Side-chain changes in a minibinder against a multiubiquitin domain-containing protein

The starting design is an 81-residue helical minibinder that lays its first and third helices against strands and loops of its target, a multiubiquitin domain-containing protein from an unclassified Mesorhizobium. Computation, not measurement, supplies every structure here and every verdict on whether a change strengthens, weakens or maintains binding.

Target sequence, possibly a single domain of the protein: MSDEMKTDGADDDHGHHGGDQKIDIKIDRETFKVDKERMTGHELRLLPTPPVGLERDFFEVVPGGSDRKIAETDVVELKNGMRFFTAPAQINPGCEG

Starting design: SLKRMIVEAMRNLFNVIDHIQEKEVVTEEDLKFYEAVYNELESTLKSVEKYGIVEGHGPKVLYLKEQRIDLKAYIEMKKAQ

Modelled complex:
């Protein structure tokens, strides 16, 4: 039995280790280059400056569909050109202060 | 339908955002494009106010409301230059 690291990579995962391969995503108005193929909603919220707080919900853009809310624990499979937006969380009726 | 108006406004707004990010110099033709998208956004939001809740698209509406303010400010700033 051979332990060769890869050959044809028999799996469908062609990802590379290292910083040569980056994925471009957008959150609201800002583009981010990430070198992960999978990120949690928590990790995605940390990309902007300042990070997206829990007072805002985080959504993946679904052009023809309903909003797809991304929970902090959800794992998102990233692809170039994915776009996300944030919006005020509906569970807080706007009384702050 | 109102749902389609919201989705279209979202798409057109994203196109404007991307266009603004790509342009170093904003032309009068660009401003006409941005104004057309702003007007469609305003019309969509007026329809939302008039006809009410669109299931599954509430967060898009909230985002569009925020972006309406910012887009108008951007257009007015560029017109003054």
């Amino acid at each position: 039995m051979s332990d060769e690291m890869k050959t044809d990579g028999a799996d469908d995962d062609h990802g590379h280790h290292g910083g040569d391969q980056k994925i471009d995503i957008k959150i609201d108005r800002e583009t981010f280059k990430v070198d992960k193929e999978r990120m949690t909603g928590h990790e995605l919220r940390l990309l902007p400056t300042p990070p997206v707080g829990l007072e805002r919900d985080f959504f993946e853009v679904v052009p023809g569909g309903s909003d797809r809310k991304i929970a902090e624990t959800d794992v998102v499979e990233l692809k170039n050109g994915m776009r996300f937006f944030t919006a005020p969380a509906q569970i807080n009726p706007g009384c702050e202060g | 339908s109102l749902k389609r108006m919201i989705v279209e406004a979202m798409r057109n707004l994203f196109n404007v955002i991307d266009h603004i990010q790509e342009k170093e110099v904003v032309t009068e033709e660009d401003l006409k494009f941005y104004e057309a998208v702003y007007n469609e956004l305003e019309s969509t939001l007026k329809s939302v106010e008039k006809y009410g809740i669109v299931e599954g698209h509430g967060p898009k509406v909230l985002y569009l409301k925020e972006q309406r303010i910012d887009l108008k400010a951007y257009i007015e700033m560029k017109k003054a230059q």

The binder's first helix reaches the target's Lys26, Arg29, Val61, Arg83 and Phe85. Its third helix also meets Phe85, along with target residues including Asp28, Arg56, Phe59, Asp67 and Pro88. Each trial alters the working design, the best binder found up to that point.

Trial 1. Glutamine 21 changes to methionine, leucine 41 to isoleucine and leucine 62 to alanine. Gln21 hydrogen-bonds to the target's Lys26 and Arg29 backbone, Leu62 rests on its Pro88 and Gln90, and Leu41 lies off the interface. The variant ranks far worse. The binder shifts, Met21 leans on Arg29, and Ala62 only grazes the target. Lost hydrogen bonds or lost bulk could be responsible.

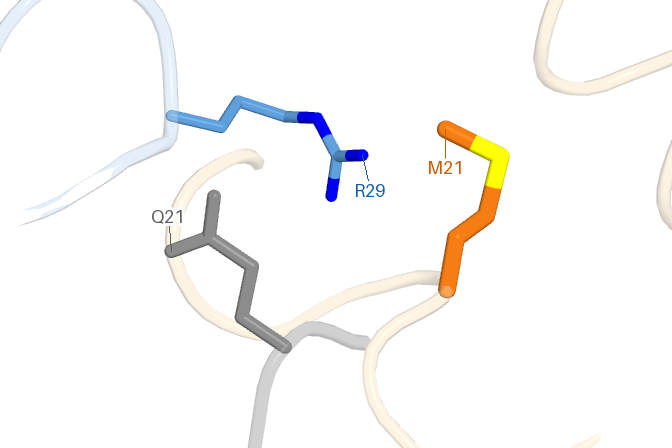
Glutamine 21 to methionine near Arg29, overlaid with the old side chain gray, the new one orange and the target blue. Throughout, dashed lines are the polar contacts of just the one model drawn; the text goes by what most predictions agree on, which may be fewer bonds.

Trial 2. Arginine 11 changes to glutamate and histidine 57 to isoleucine. Arg11 has no lasting target contact, and His57, in a loop, brushes the target's Ser66. The pair ranks better and enters the working design. Neither new residue engages the target, and the binder's Leu62 loses touch with Gln90, so the contacts do not explain the gain.

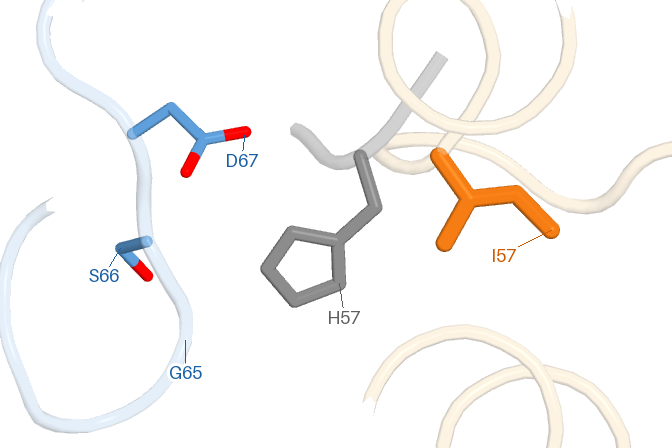
Histidine 57 to isoleucine, with the target's Gly65, Ser66 and Asp67.

Trial 3. Aspartate 18 changes to asparagine and tyrosine 63 to isoleucine. Asp18 forms salt bridges with the target's Lys26 and Arg83, while Tyr63 lies against its Asp28 and Phe85. The combination is predicted to be very harmful, and no reliable complex emerges. Asparagine lacks the negative charge and isoleucine the broad ring, and either loss might suffice.

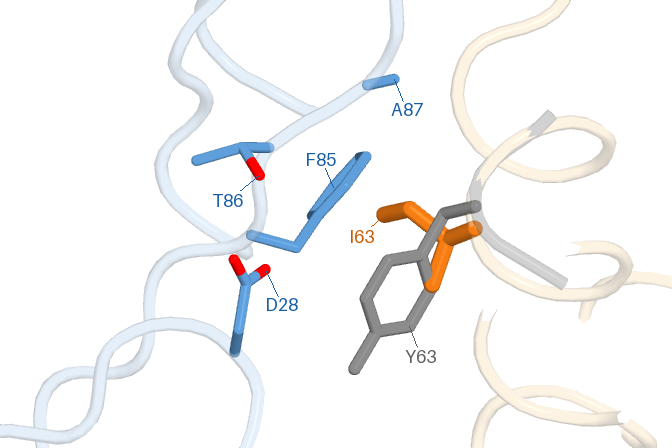
Tyrosine 63 to isoleucine, overlaid near the target's Asp28, Phe85, Thr86 and Ala87.

Trial 4. Glutamine 21 changes to methionine, valine 25 to asparagine and leucine 41 to isoleucine. Gln21 now hydrogen-bonds to the target's Thr31 as well as Lys26 and the Arg29 backbone, and the other two make no stable contact. This variant badly underperforms in silico and cannot be placed with confidence. Methionine gives up those bonds, but the loop change at 25 or the second-helix change at 41 may also matter.

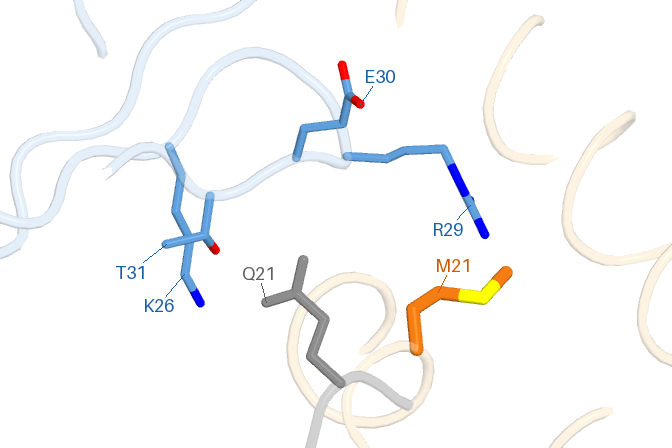
Glutamine 21 to methionine, overlaid near the target's Lys26, Arg29, Glu30 and Thr31.

Trial 5. Proline 59 changes to leucine, tyrosine 63 to lysine and glutamate 66 to alanine. Pro59 nestles against the target's Phe59 and Phe85, Tyr63 covers its Asp28 and Phe85, and Glu66 pairs with its Arg56 and touches Pro88. The result ranks far worse, with no dependable binding geometry. Disturbing the fit to an aromatic patch while deleting a salt bridge probably removes much of the third helix's hold.

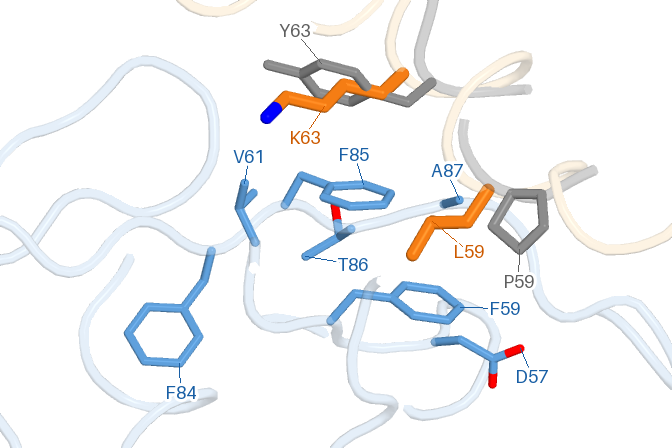
Proline 59 to leucine and tyrosine 63 to lysine, overlaid near the target's Phe59, Val61 and Phe85.

Trial 6. Phenylalanine 14 changes to leucine and lysine 60 to alanine. Phe14 sits against the target's Val61 and Arg83, and Lys60 makes a salt bridge to its Asp67 and a hydrogen bond to its Gly65 backbone. The changes are predicted to be strongly harmful. The binder slides, Leu14 meets Arg29 instead, and Ala60 reaches nothing. Both original side chains may help fix the binder's position.

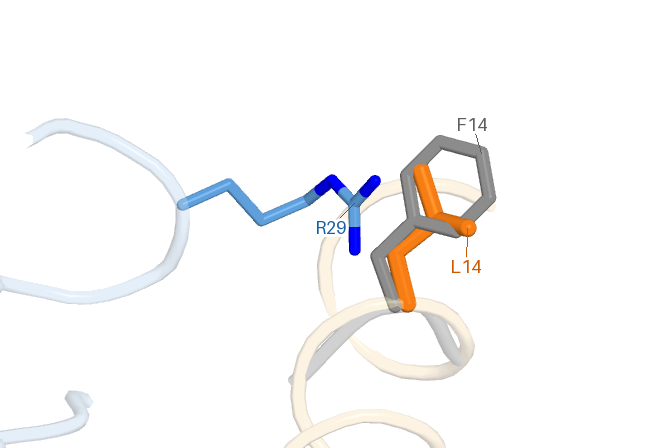
Phenylalanine 14 to leucine, overlaid near the target's Arg29.

Trial 7. Leucine 62 changes to arginine and glutamate 66 to tryptophan. Both touch the target's Pro88, and Glu66 also pairs with its Arg56. The variant ranks far worse. Arg62 gains salt bridges to the target's Asp57 and Glu96 and hydrogen bonds to Gln90 and the Pro88 backbone. Trp66 keeps Pro88 but not Arg56, and the binder's Gln21 lets go of Lys26. The new polar contacts, which carry a cost in displaced water, apparently fail to repay the losses.

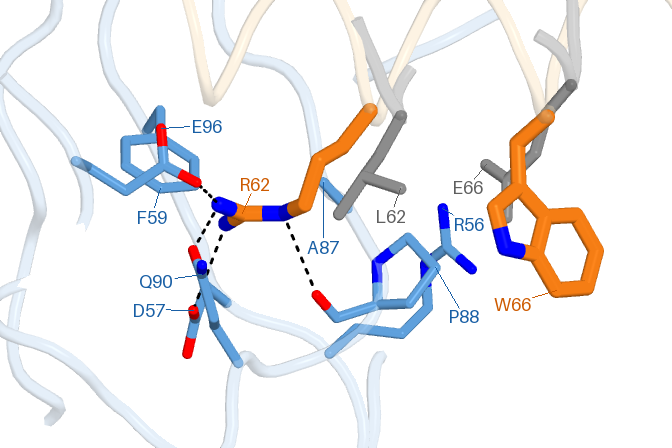
Leucine 62 to arginine and glutamate 66 to tryptophan, with the target's Arg56, Asp57, Pro88, Gln90 and Glu96.

Trial 8. Phenylalanine 14 changes to glutamate and tyrosine 63 to methionine. The two rings lie against the target's Val61 and Arg83, and its Asp28 and Phe85, respectively. This pair underperforms in silico. The binder docks differently, with Glu14 forming a salt bridge to Arg29 and Met63 disengaged. Flexible chains seem to be poor substitutes for these flat surfaces.

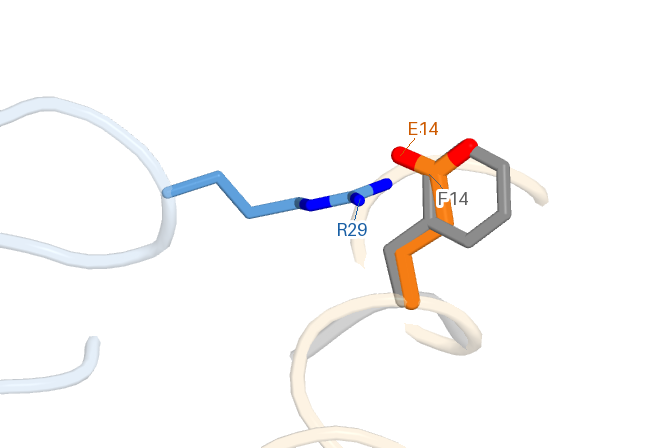
Phenylalanine 14 to glutamate, overlaid near the target's Arg29.

Trial 9. Isoleucine 17 changes to serine, lysine 60 to proline, leucine 62 to glutamate and glutamate 66 to glutamine. The originals contact, in order, the target's Arg29, Gly65 and Asp67, Pro88, and Arg56 and Pro88. The set ranks far worse and yields no trustworthy complex. Salt-bridging charges and nonpolar surface disappear together, and proline may distort the third helix, so no single cause stands out.

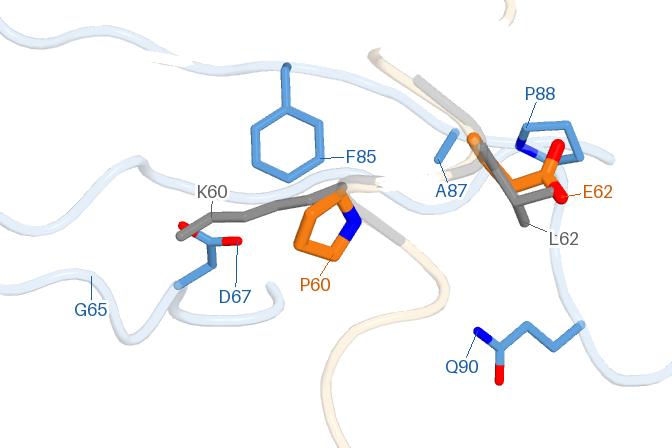
Lysine 60 to proline and leucine 62 to glutamate, overlaid near the target's Gly65, Asp67, Phe85 and Pro88.

Trial 10. Aspartate 18 changes to serine and leucine 62 to alanine. Asp18 bridges the target's Lys26 and Arg83, and Leu62 leans on its Pro88. The prediction is that these changes are very harmful. Ser18 scarcely reaches either basic residue, and Ala62 touches the target's Ile91 instead. As in trial 3, the missing carboxylate is a likely cause, though the smaller residue at 62 may contribute.

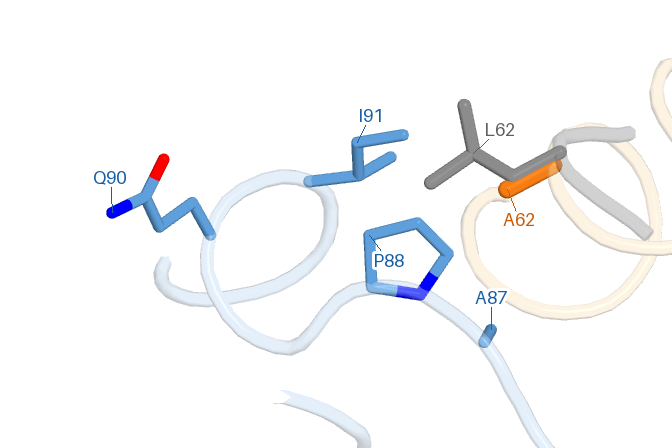
Leucine 62 to alanine, with the target's Ala87, Pro88, Gln90 and Ile91.

Trial 11. Phenylalanine 14 changes to tryptophan, lysine 60 to glycine and tyrosine 63 to alanine. Phe14 contacts the target's Val61 and Arg83, Lys60 its Gly65 and Asp67, and Tyr63 its Asp28 and Phe85. The variant ranks worse. In a different docking arrangement, Trp14 lies against Arg29 while Gly60 and Ala63 lose the target. A larger ring evidently cannot make up for trimming the third helix, and may itself fit poorly.

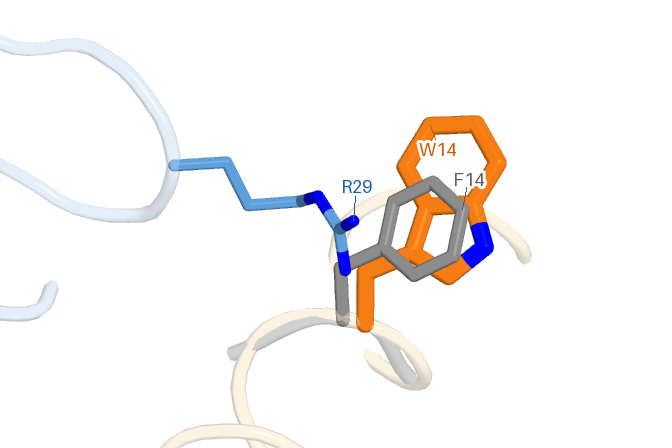
Phenylalanine 14 to tryptophan, overlaid near the target's Arg29.

Trial 12. Aspartate 18 changes to tyrosine and proline 59 to glutamine. Asp18 pairs with the target's Lys26 and Arg83, and Pro59 fits against its Phe59 and Phe85. The design falls far short of the working design in silico, and its placement is uncertain. Tyrosine cannot form the salt bridges, and polar glutamine probably suits the aromatic patch less well than proline's compact ring.

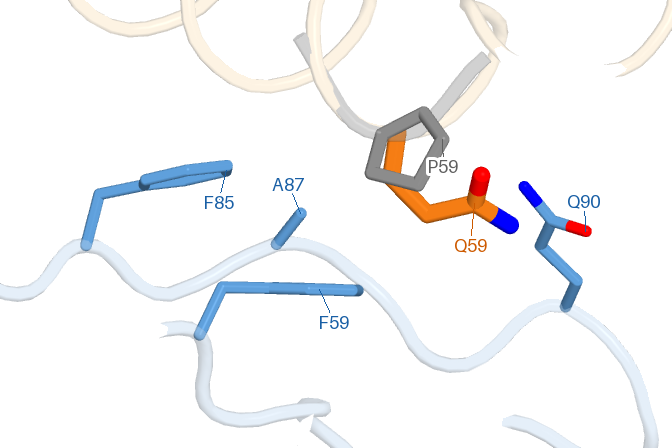
Proline 59 to glutamine, overlaid near the target's Phe59, Phe85, Ala87 and Gln90.

Trial 13. Valine 7 changes to alanine, glutamate 8 to leucine and arginine 68 to lysine. None has a persistent target contact. Together the changes are predicted to be helpful, and they join the working design. The new residues also stay clear of the target, while the binder's Lys60 takes over from Pro59 against the target's Phe85. The benefit may be indirect, since alanine and leucine favor helices, but the contacts leave it unexplained.

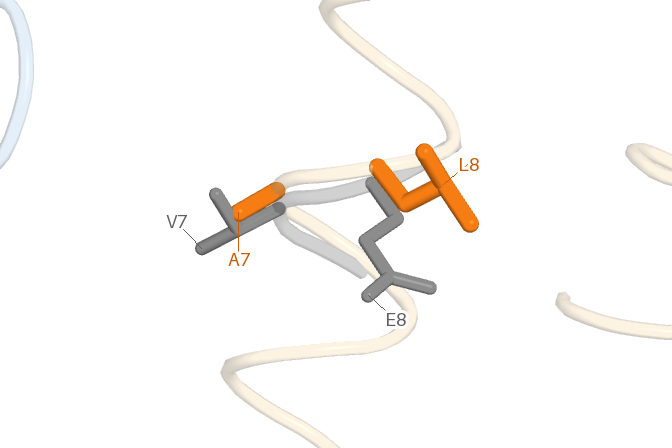
Valine 7 to alanine and glutamate 8 to leucine, with no target residue near enough to draw.

Trial 14. Phenylalanine 14 changes to aspartate, glutamine 21 to asparagine and glutamine 67 to lysine. Phe14 meets the target's Val61 and Arg83, Gln21 hydrogen-bonds to its Lys26 and Thr31, and Gln67 lies along its Arg29. The variant ranks far worse, and no convincing complex forms. Aspartate is a poor partner for a valine, and lysine may be repelled by Arg29.

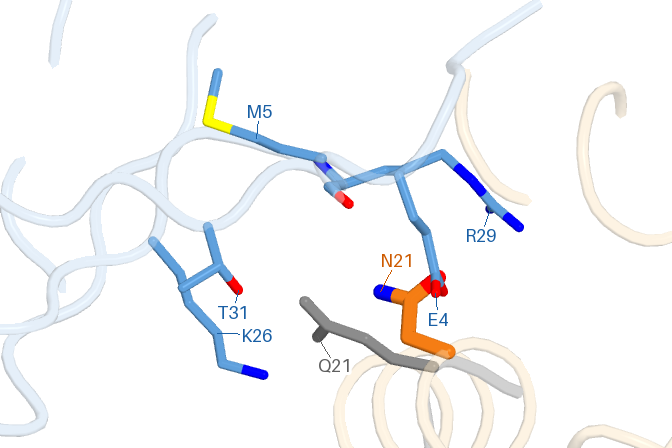
Glutamine 21 to asparagine, overlaid near the target's Lys26, Arg29 and Thr31.

Trial 15. Leucine 62 changes to proline, glutamine 67 to asparagine and aspartate 70 to glycine. Leu62 touches the target's Pro88, Gln67 rests on its Arg29, and Asp70 skims that same arginine. The combination is predicted to be severely harmful. The binder moves, and although Pro62 retains Pro88, Asn67 hardly reaches Arg29 and Gly70 loses it. Proline and glycine probably also weaken the third helix.

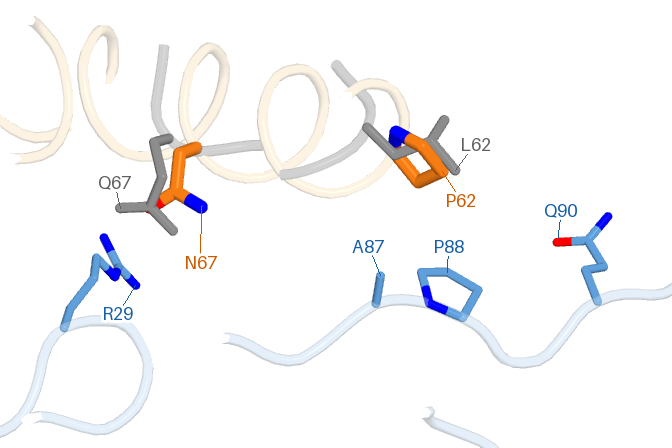
Leucine 62 to proline and glutamine 67 to asparagine, with the target's Arg29, Ala87, Pro88 and Gln90.

Trial 16. Methionine 10 and aspartate 70 each change to tryptophan, and glutamine 21 and glutamate 66 each to aspartate. Met10 touches the target's Phe85, Asp70 grazes its Arg29, Gln21 bonds to its Lys26 and Thr31, and Glu66 pairs with its Arg56. The set ranks worse. Yet all keep their partners, with Asp21 now forming a salt bridge to Lys26 and Trp70 lying against Arg29. The contacts offer no clear reason, though aspartate is a relatively poor helix former.

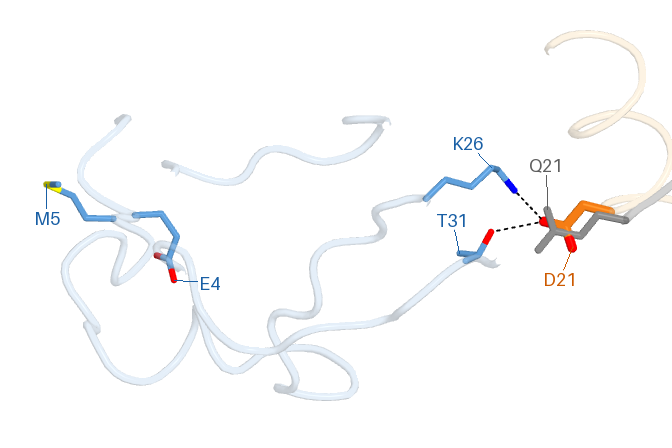
Glutamine 21 to aspartate, with the target's Glu4, Met5, Lys26 and Thr31.

Trial 17. Histidine 19 changes to aspartate, glutamine 21 to methionine, leucine 41 to isoleucine and glycine 58 to lysine. Only Gln21 engages the target, through hydrogen bonds to Lys26 and Thr31. The variant outperforms the working design in silico by a wide margin and replaces it. Met21 lies against the target's Arg29, Lys58 brushes its Gln90, and Asp19 and Ile41 remain out of contact. The binder shifts, bringing its Lys3 to the target's Ser66 and its Arg4 and Ala7 to Gly64, while Met10, Phe14 and Ile17 release the target's Phe85, Val61 and Arg29, respectively. The new seating may explain the gain. Met21 and Ile41 also appeared in trials 1 and 4, so their value probably depends on the accompanying changes.

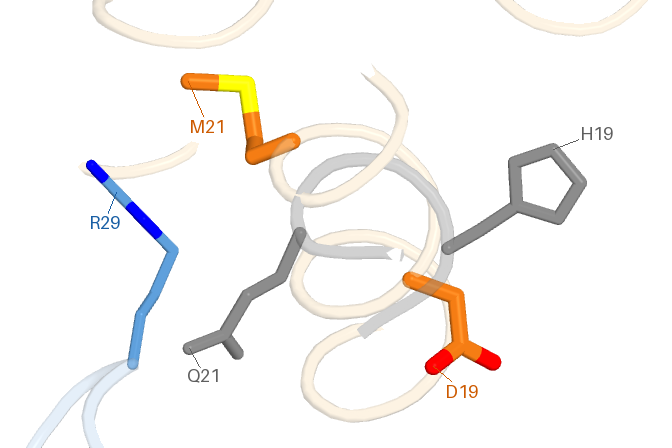
Glutamine 21 to methionine and histidine 19 to aspartate, overlaid near the target's Arg29.

The best design combines the changes of trials 2, 13 and 17. It ranks far better than the start, and its interface is predicted with confidence.

Final design: SLKRMIALAMENLFNVIDDIMEKEVVTEEDLKFYEAVYNEIESTLKSVEKYGIVEGIKPKVLYLKEQKIDLKAYIEMKKAQ

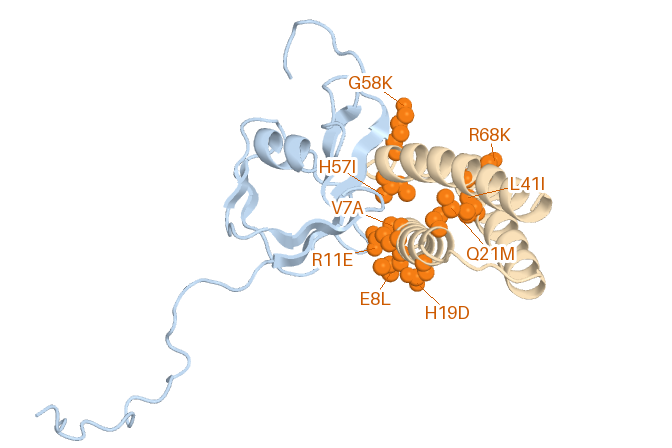
The final complex, with the target pale blue, the binder pale orange and side chains that differ from the start as orange spheres.

The predictions favor a nonpolar center flanked by complementary charges, although no change was tested alone. At the center, the binder's compact Pro59 and aromatic Tyr63 cover the target's Phe59 and Phe85, and its Phe14 lies against Arg83. Around them, the favored residues are acidic at 18 for the target's Lys26 and Arg83, at 66 for Arg56 and at 70 for Arg29, with lysine at 60 for Asp67 and the Gly65 backbone. The target's Arg29 also takes a hydrogen bond from the binder's Gln67 and, in the final seating, nonpolar contact from Met21. The first helix extends the interface, with Lys3 bonding to the target's Ser66, Arg4, Ala7, Leu8 and Glu11 gathered around its Gly64, and Asn15 bonding to its Arg83.

The predictions disfavor removing the charges at binder positions 18, 60 and 66, replacing the rings at 14, 59 and 63, and introducing proline or glycine into the third helix. They also favor keeping Leu62, since every variant that replaced it ranked far worse, though it makes no firm contact in the final model. Extra contacts alone do not ensure better predicted binding, and the gains came mostly with changes at positions that had little or no contact with the target.